The target is a bacterial PilZ domain-containing protein.

Target sequence: MPPAVYERERRSSRVFMRIRVLLAGKNQQGRRFRHVCETIVISAHGALLYFDQDLEMGSILVLTNPFTADEQECRVVYVGEDSDKGRRVGIEFVTPAPRFWGIEFTHPDWAPAQGGSLRGN
Starting binder sequence: QKELSDEQIDLVFDWVDIFIDGQKEVLSYLDKNKKYRKENPEAEKIYKEIKKLIKEAEKLKKLDPKLNQKEKREVYKKYLEIYKEFIKLQLKLQ

This is the structural model for those sequences.
């Protein structure tokens, strides 16, 4: 199956982009790892990527961008179902890192963090 | 401005092929979607720019086995600019 199927998970300010990154931390068994993995989607706030080790929700990992040598702590915020392509894992930077990917992402229209639609309570 | 260590530079050179291959997959997808490109002039422009950047990256890659460390640092700067341009183009495409 081509990766194009996963393009449908795009959101405003997120980019479908396959980049090899380094992810380091401890898996659920407490074993340290330092592993090359591949992103599916990147954003100012983190990434969605394929990763083949059992990760616990909320785990703190270190993500390295090889092209800039930037390292950032990130938190596992999503662990998906197994698929033919592997398990999808979502990570979020612990501290905002809008330039981690080498360029500054534009302000997202849509990680709409605010409930701006709710007025007049 | 910070300089990467020789080891960090070598890591870029180890992974740039994989990055280029990923961009070739994007190019292949766009190549197969001619109707989309005909209906979207910006997508056609991005398609042509991605193709050009891949050709430039391939030319740099042919130099890799012959580079000393000083030359590697200069080629790294070019790889970094190509990498940044790919991300910018992908942001426009999405």
């Amino acid at each position: 199956m081509p990766p194009a199927v996963y393009e449908r998970e795009r959101r405003s300010s997120r980019v479908f982009m396959r980049i090899r990154v380094l992810l380091a931390g401890k898996n659920q068994q407490g074993r340290r790892f330092r592993h090359v993995c591949e992103t599916i989607v990147i954003s100012a706030h983190g990434a969605l990527l394929y990763f083949d080790q059992d990760l616990e929700m909320g785990s703190i990992l270190v993500l390295t961008n090889p092209f800039t040598a930037d390292e950032q702590e990130c938190r596992v915020v999503y662990v998906g179902e197994d698929s033919d392509k592997g398990r999808r894992v979502g990570i979020e930077f612990v501290t905002p890192a809008p330039r981690f990917w080498g360029i500054e992402f534009t302000h997202p229209d849509w990680a709409p963090a605010q409930g701006g639609s709710l007025r007049g309570n | 401005q910070k300089e990467l260590s020789d080891e960090q530079i070598d890591l870029v050179f180890d992974w740039v092929d994989i990055f280029i291959d990923g961009q070739k997959e994007v190019l292949s997808y766009l190549d197969k979607n001619k109707k989309y490109r005909k209906e979207n002039p910006e997508a056609e422009k991005i398609y042509k720019e991605i193709k050009k950047l891949i050709k430039e990256a391939e030319k740099l890659k042919k130099l890799d086995p012959k580079l000393n460390q000083k030359e590697k640092r200069e080629v790294y700067k070019k790889y970094l600019e190509i990498y940044k341009e790919f991300i910018k183009l992908q942001l426009k495409l999405q």

Every structure and every outcome here is computed, not measured, so real binding experiments could turn out differently.

Relative to the parent, meaning the best design so far, would a mutant with leucine in place of Tyr29 and arginine in place of Tyr83 be expected to raise or lower binding to the target? Both residues are the binder's. Tyr29, in helix 1, has no steady target contact. Tyr83, in helix 4, hydrogen-bonds to target Asn65 and to the backbone of target Trp101, and lies against target Phe67 and Trp101.

Prediction: Lower it, most likely, and by a large margin. Arg83 meets only target Ile19 and Phe67, and both hydrogen bonds are gone. The loss of tyrosine's aromatic ring and hydroxyl probably matters, though the paired substitution at 29 keeps this from being a clean test. The parent is unchanged.

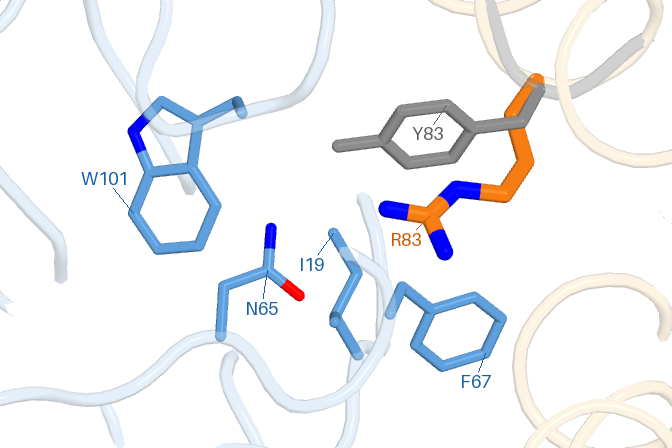
Close-up of arginine in place of Tyr83, with the old side chain gray, the new one orange, and target residues Ile19, Asn65, Phe67 and Trp101 blue; the old binder is laid onto the new pose. Dashes in these pictures mark polar contacts in a single prediction; the discussion ignores those that don't recur across predictions.

I would be grateful to learn whether the mutant with serine in place of Lys59 is expected to keep, gain or lose binding to the target. Lys59 sits in helix 3 of the binder and has no steady contact with the target.

Prediction: Likely to gain binding. Ser59 does not touch the target either. Elsewhere, the side chains of binder Gln90 and Gln94 pick up hydrogen bonds to the backbone of target Phe16 and Arg14. How a change at 59 would bring that about is not clear from the contacts. This mutant becomes the parent, so Ser59 is carried forward.

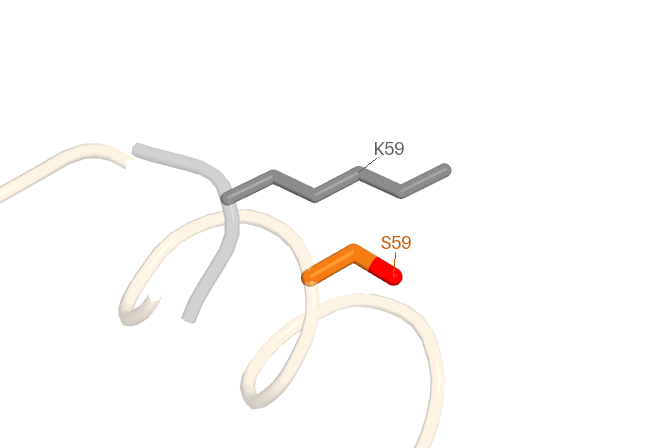
Close-up of serine in place of Lys59, with no target residue near enough to be drawn.

Does tryptophan in place of Val12 reduce the binder's affinity for the target? Val12, in helix 1, rests against target Phe67.

Prediction: Yes, it reduces it. Trp12 still meets Phe67, but binder Phe19 and Leu80 lose their contacts with that same residue, and binder Trp15 loses target Leu22. The likely reason is size: a much larger side chain seems to displace its neighbors. The parent stands.

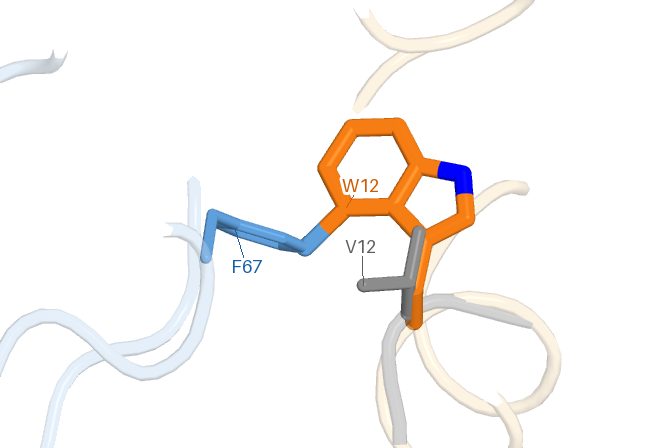
Close-up of tryptophan in place of Val12 beside target Phe67, with the old binder laid onto the new pose.

Does phenylalanine in place of Ile87 help or hurt? Ile87, in helix 4, sits among target Met17, Trp101, Ile103 and Phe105.

Prediction: Hurts, and badly. Phe87 keeps all four contacts and adds target Ile19 and Ile42, while binder Phe19 loses Met17 and binder Lys84 loses Gly102. More contact does not mean a better fit here; the bulkier ring may crowd the site. The substitution is dropped.

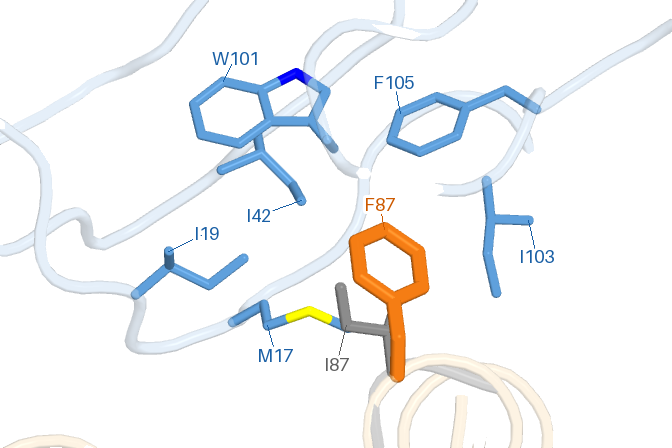
Close-up of phenylalanine in place of Ile87, with target Met17, Ile19, Ile42, Trp101, Ile103 and Phe105, and the old binder laid onto the new pose.

Relative to the parent, would tryptophan in place of Asp21 be expected to raise or lower binding to the target? Asp21, in helix 1, makes only slight contact with target Arg18.

Prediction: Neither; it would likely leave binding about the same. Trp21 lies more fully against Arg18. That gain may be offset by the loss of an acidic side chain near a basic one. The parent keeps Asp21.

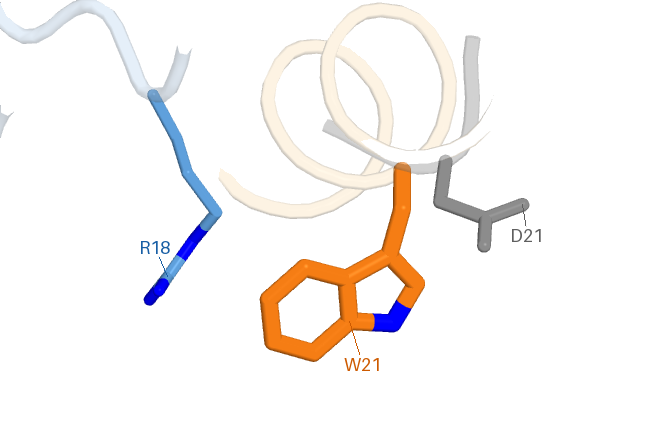
Close-up of tryptophan in place of Asp21, with target Arg18.

I would be grateful to learn whether the mutant with asparagine in place of Lys2 and glutamate in place of Gln90 is expected to keep, gain or lose binding. Lys2, in the binder's leading loop, lightly brushes target Thr68, Ala69 and Asp70. Gln90, in helix 4, touches target Val15, and its side chain hydrogen-bonds to the backbone of Phe16.

Prediction: Likely to lose binding, by a wide margin. Asn2 has no steady contact. Glu90 keeps Val15 but not the hydrogen bond, and binder Gln94 loses its own to Arg14. A negative charge against nonpolar Val15 may be unfavorable, but the two substitutions cannot be separated. Neither is kept.

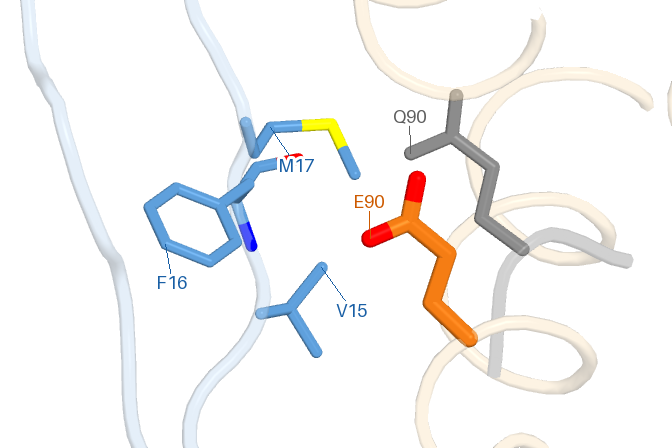
Close-up of glutamate in place of Gln90, with target Val15, Phe16 and Met17.

Does the pairing of glycine in place of Lys2 with phenylalanine in place of Lys84 reduce the binder's affinity for the target? Lys2 has the same light contacts as before; Lys84, in helix 4, lies along target Gly102 and Ile103.

Prediction: Yes, it reduces it greatly. Gly2 has no steady contact, and Phe84 keeps Gly102 but not Ile103. Binder Ile87 also loses Trp101, and Gln90 loses its hydrogen bond to Phe16. Swapping a long, charged chain for an aromatic ring may suit this spot poorly, yet the share owed to each substitution is unknown. The parent remains.

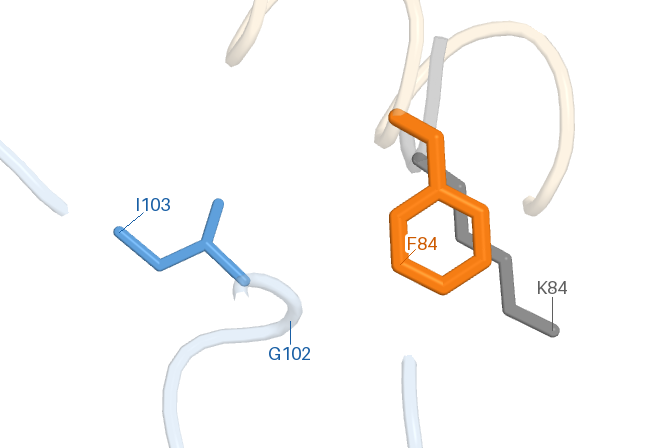
Close-up of phenylalanine in place of Lys84, with target Gly102 and Ile103.

Do tryptophan in place of Leu80 and histidine in place of Ile87, made together, help or hurt? Both positions are in helix 4. Leu80 touches target Phe67; Ile87 touches Met17, Trp101, Ile103 and Phe105.

Prediction: Neither; binding comes out about the same. The binder shifts on the target. Trp80 reaches Phe67 and Thr68, while His87 meets Met17, Ile19 and Ile103. Lys84 loses both its contacts. Gains from the larger Trp80 may offset losses elsewhere, but this pair cannot show it. The parent is retained.

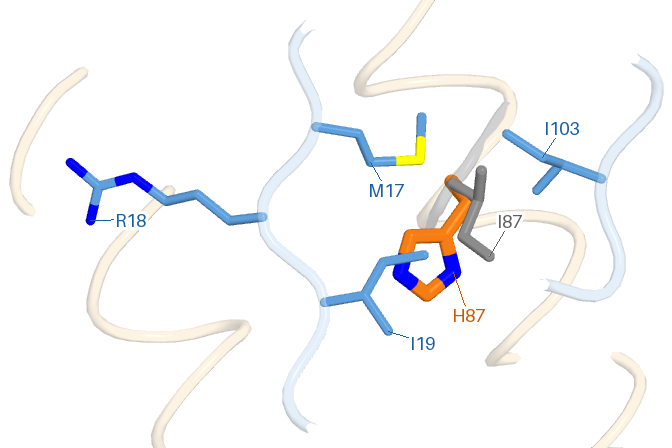
Close-up of histidine in place of Ile87, with target Met17, Arg18, Ile19 and Ile103, and the old binder laid onto the new pose.

Relative to the parent, would phenylalanine in place of Leu4 be expected to raise or lower binding to the target? Leu4, in the leading loop, rests on target Ala69.

Prediction: Lower it, most likely. Phe4 touches both Thr68 and Ala69, and the side chain of binder Gln8 gains a hydrogen bond to the backbone of Pro66. Binder Ile87, however, loses Trp101. The larger ring may fit less well than leucine, although the local contacts do not show why. Leu4 stays.

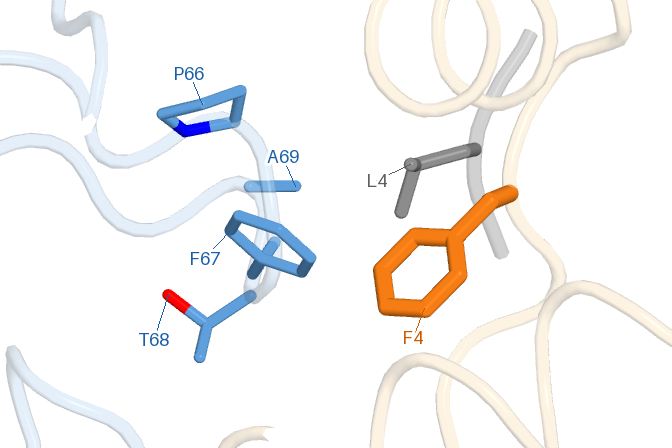
Close-up of phenylalanine in place of Leu4, with target Pro66, Phe67, Thr68 and Ala69.

I would be grateful to learn whether the mutant with tyrosine in place of Leu4 and methionine in place of Tyr83 is expected to keep, gain or lose binding. Leu4 touches Ala69. In the current parent, Tyr83 touches target Ile19, Phe67 and Trp101 and hydrogen-bonds to Asn65 and the backbone of Trp101.

Prediction: Likely to lose binding, and heavily. The binder shifts; Tyr4 moves to Phe67, and Met83 makes only faint contact with Met17 and Ile103. Methionine is nonpolar but has neither ring nor hydroxyl, which may explain much of the loss, though Tyr4 could contribute. Both are set aside.

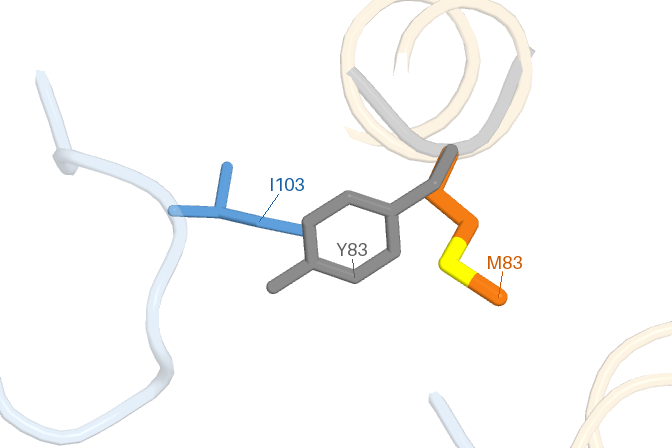
Close-up of methionine in place of Tyr83, with target Ile103 and the old binder laid onto the new pose.

Does the combination of histidine in place of Phe19 and valine in place of Leu80 reduce the binder's affinity for the target? Phe19, in helix 1, touches target Met17, Ile19 and Phe67; Leu80 also touches Phe67.

Prediction: Yes, it reduces it by a large amount. The binder shifts, His19 has no steady contact, and Val80 only grazes Phe67. A more polar side chain at 19 and a smaller one at 80 probably weaken the nonpolar contact around Phe67, in shares that cannot be told apart. The parent holds.

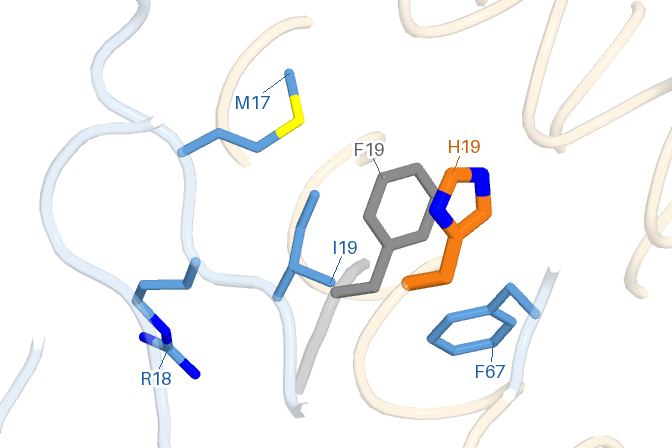
Close-up of histidine in place of Phe19, with target Met17, Arg18, Ile19 and Phe67.

Does tyrosine in place of Val12 help or hurt? As before, Val12 rests against Phe67.

Prediction: Hurts, by a large margin. Tyr12 still meets Phe67, but binder Leu4 loses Ala69, and Trp15 loses Leu22 and Pro66. As with tryptophan here, added bulk seems to come at the neighbors' expense. Val12 is kept.

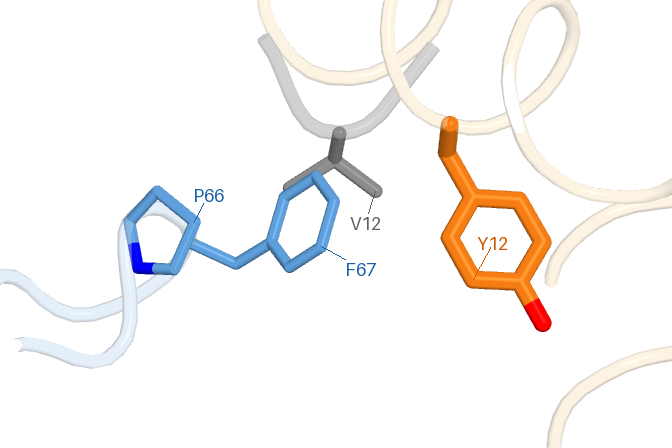
Close-up of tyrosine in place of Val12, with target Pro66 and Phe67.

Relative to the parent, would glutamate in place of Val16 be expected to raise or lower binding to the target? Val16, in helix 1, has no steady target contact in the parent.

Prediction: Lower it, most likely, and strongly. Glu16 makes no steady contact either, but binder Phe19 loses Phe67. Placing a negative charge near a largely nonpolar stretch of the interface is a plausible cost. The parent is unaltered.

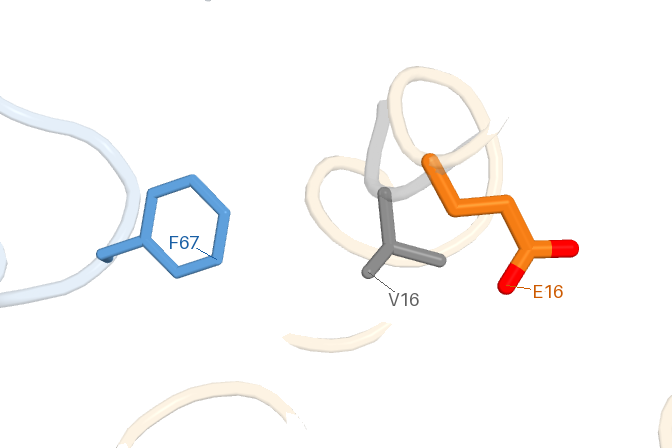
Close-up of glutamate in place of Val16, with target Phe67.

I would be grateful to learn whether the mutant with leucine in place of Phe19 and arginine in place of Lys88 is expected to keep, gain or lose binding. Phe19 touches Met17, Ile19 and Phe67; Lys88, in helix 4, touches Ile103.

Prediction: Likely to gain binding. Leu19 keeps only Phe67, Arg88 keeps Ile103, and Gln90 loses its hydrogen bond to Phe16. With fewer contacts on show, the gain goes unexplained, and it cannot be assigned to either substitution. This is the new parent, carrying Leu19 and Arg88 as well as Ser59.

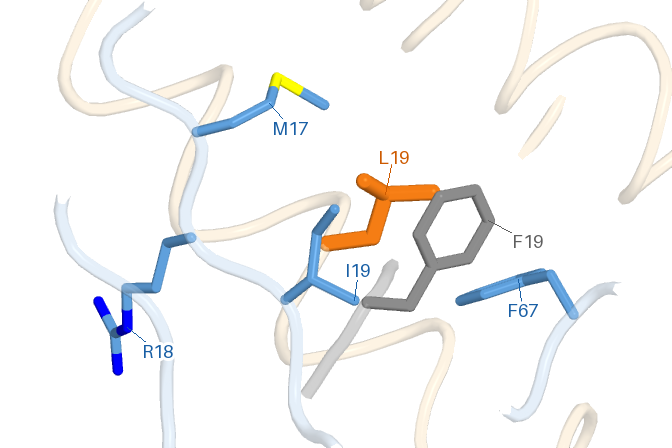
Close-up of leucine in place of Phe19, with target Met17, Arg18, Ile19 and Phe67.

Does serine in place of Tyr83 reduce the binder's affinity for the target? Tyr83 still has its contacts with Ile19, Phe67 and Trp101 and its hydrogen bonds to Asn65 and the backbone of Trp101.

Prediction: Yes, it reduces it sharply. Ser83 touches only Phe67. Serine has a hydroxyl but is small and lacks the ring, so it probably cannot replace tyrosine's broad contact. This time the substitution stands alone, so the loss belongs to position 83. Tyr83 remains.

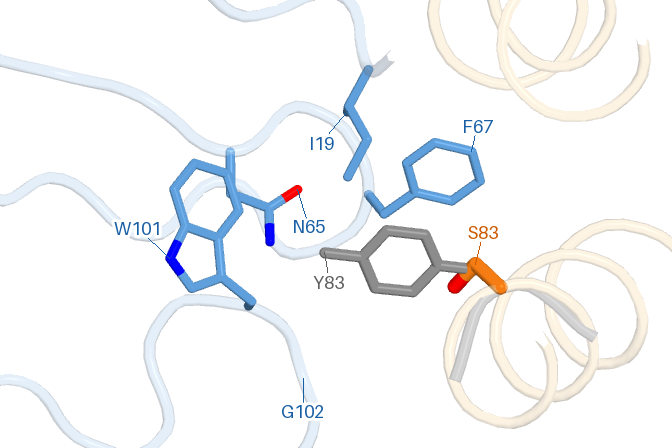
Close-up of serine in place of Tyr83, with target Ile19, Asn65, Phe67, Trp101 and Gly102.

Does phenylalanine in place of Gln90 help or hurt? In the current parent, Gln90 touches Val15 alone.

Prediction: Hurts. Phe90 meets both Val15 and Phe16, and nearby binder residues gain contacts too, so the contacts do not account for the loss. Gln90 stays in the parent.

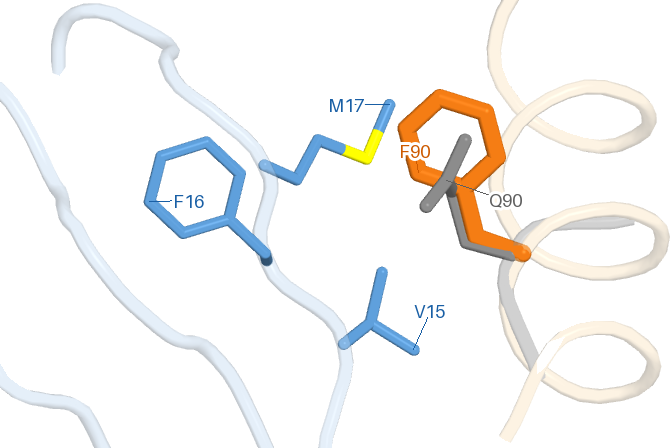
Close-up of phenylalanine in place of Gln90, with target Val15, Phe16 and Met17.

Relative to the parent, would tyrosine in place of Arg88 be expected to raise or lower binding to the target? Arg88 lies against Ile103.

Prediction: Neither; it would likely leave binding about the same. Tyr88 only skims Ile103, while Gln90 gains Met17. The position may simply tolerate side chains of different charge and shape. Arg88 is retained.

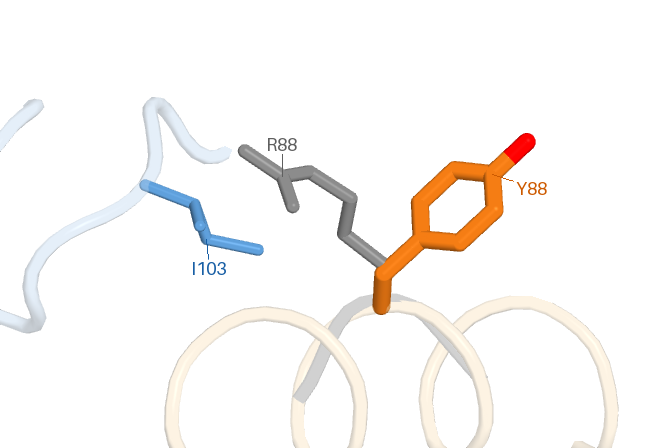
Close-up of tyrosine in place of Arg88, with target Ile103.

I would be grateful to learn whether the mutant with lysine in place of Tyr83 is expected to keep, gain or lose binding. Tyr83 has the same contacts and hydrogen bonds as in the serine test.

Prediction: Likely to lose binding, again heavily. The binder shifts. Lys83 keeps a hydrogen bond to the backbone of Trp101 and touches Met17, but loses Asn65, Ile19 and Phe67. One retained hydrogen bond is evidently not enough, probably because the aromatic contact is gone. The parent is final.

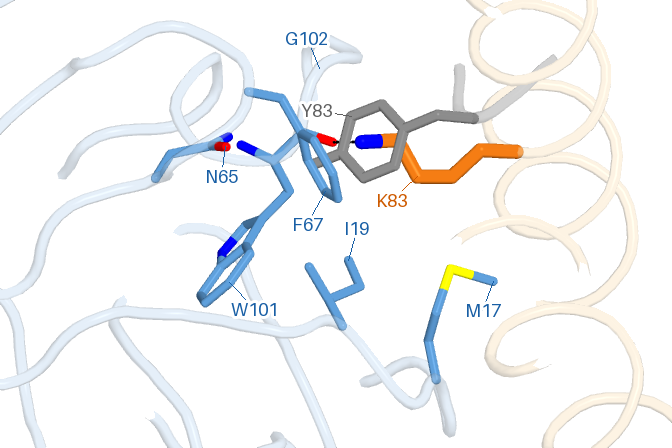
Close-up of lysine in place of Tyr83, with target Met17, Ile19, Asn65, Phe67, Trp101 and Gly102.

The best design overall carries serine at 59, leucine at 19 and arginine at 88, and is predicted to bind far better than the starting design.

Final binder sequence: QKELSDEQIDLVFDWVDILIDGQKEVLSYLDKNKKYRKENPEAEKIYKEIKKLIKEAESLKKLDPKLNQKEKREVYKKYLEIYKEFIRLQLKLQ

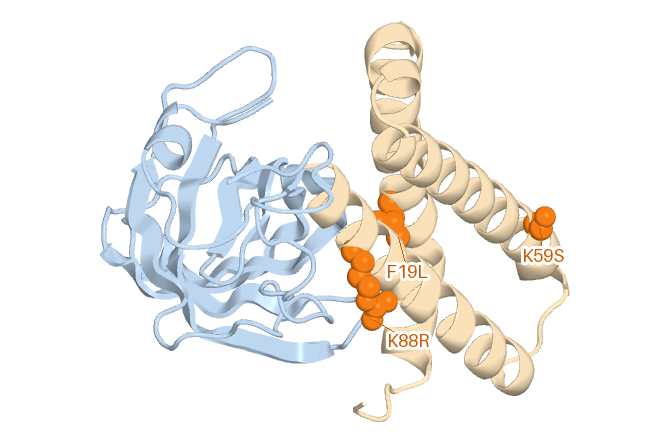
The whole final complex, with the target pale blue, the binder pale orange, and the side chains that differ from the start shown as orange spheres.

What does this target want from a binder? The predictions favor tyrosine at 83 above all: arginine, methionine, serine and lysine all fare far worse, the last two as lone substitutions. Its ring and hydroxyl together appear to serve target Phe67, Trp101 and Asn65.

Around Phe67, they favor modest nonpolar side chains: valine at 12, where tryptophan and tyrosine both hurt, and leucine at 80. Leucine also works at 19, though its benefit is tied to Arg88. Leucine at 4, against Ala69, is preferred to phenylalanine. At 87, isoleucine suits the nonpolar pocket of Met17, Ile42, Trp101, Ile103 and Phe105; phenylalanine alone is costly, while histidine is tolerated alongside Trp80. Gln90 is better left alone.

Trp15, which spans several nonpolar target residues, and Glu25, which forms a salt bridge with Arg18, look important but were never varied. Positions 21 and 88 seem forgiving, and serine at 59 helps without touching the target.

What to avoid, on these predictions, is extra bulk at 4, 12 or 87, a negative charge at 16, and any loss of Tyr83. Added contacts alone are a poor guide: several mutants gain them and are still predicted to bind less well.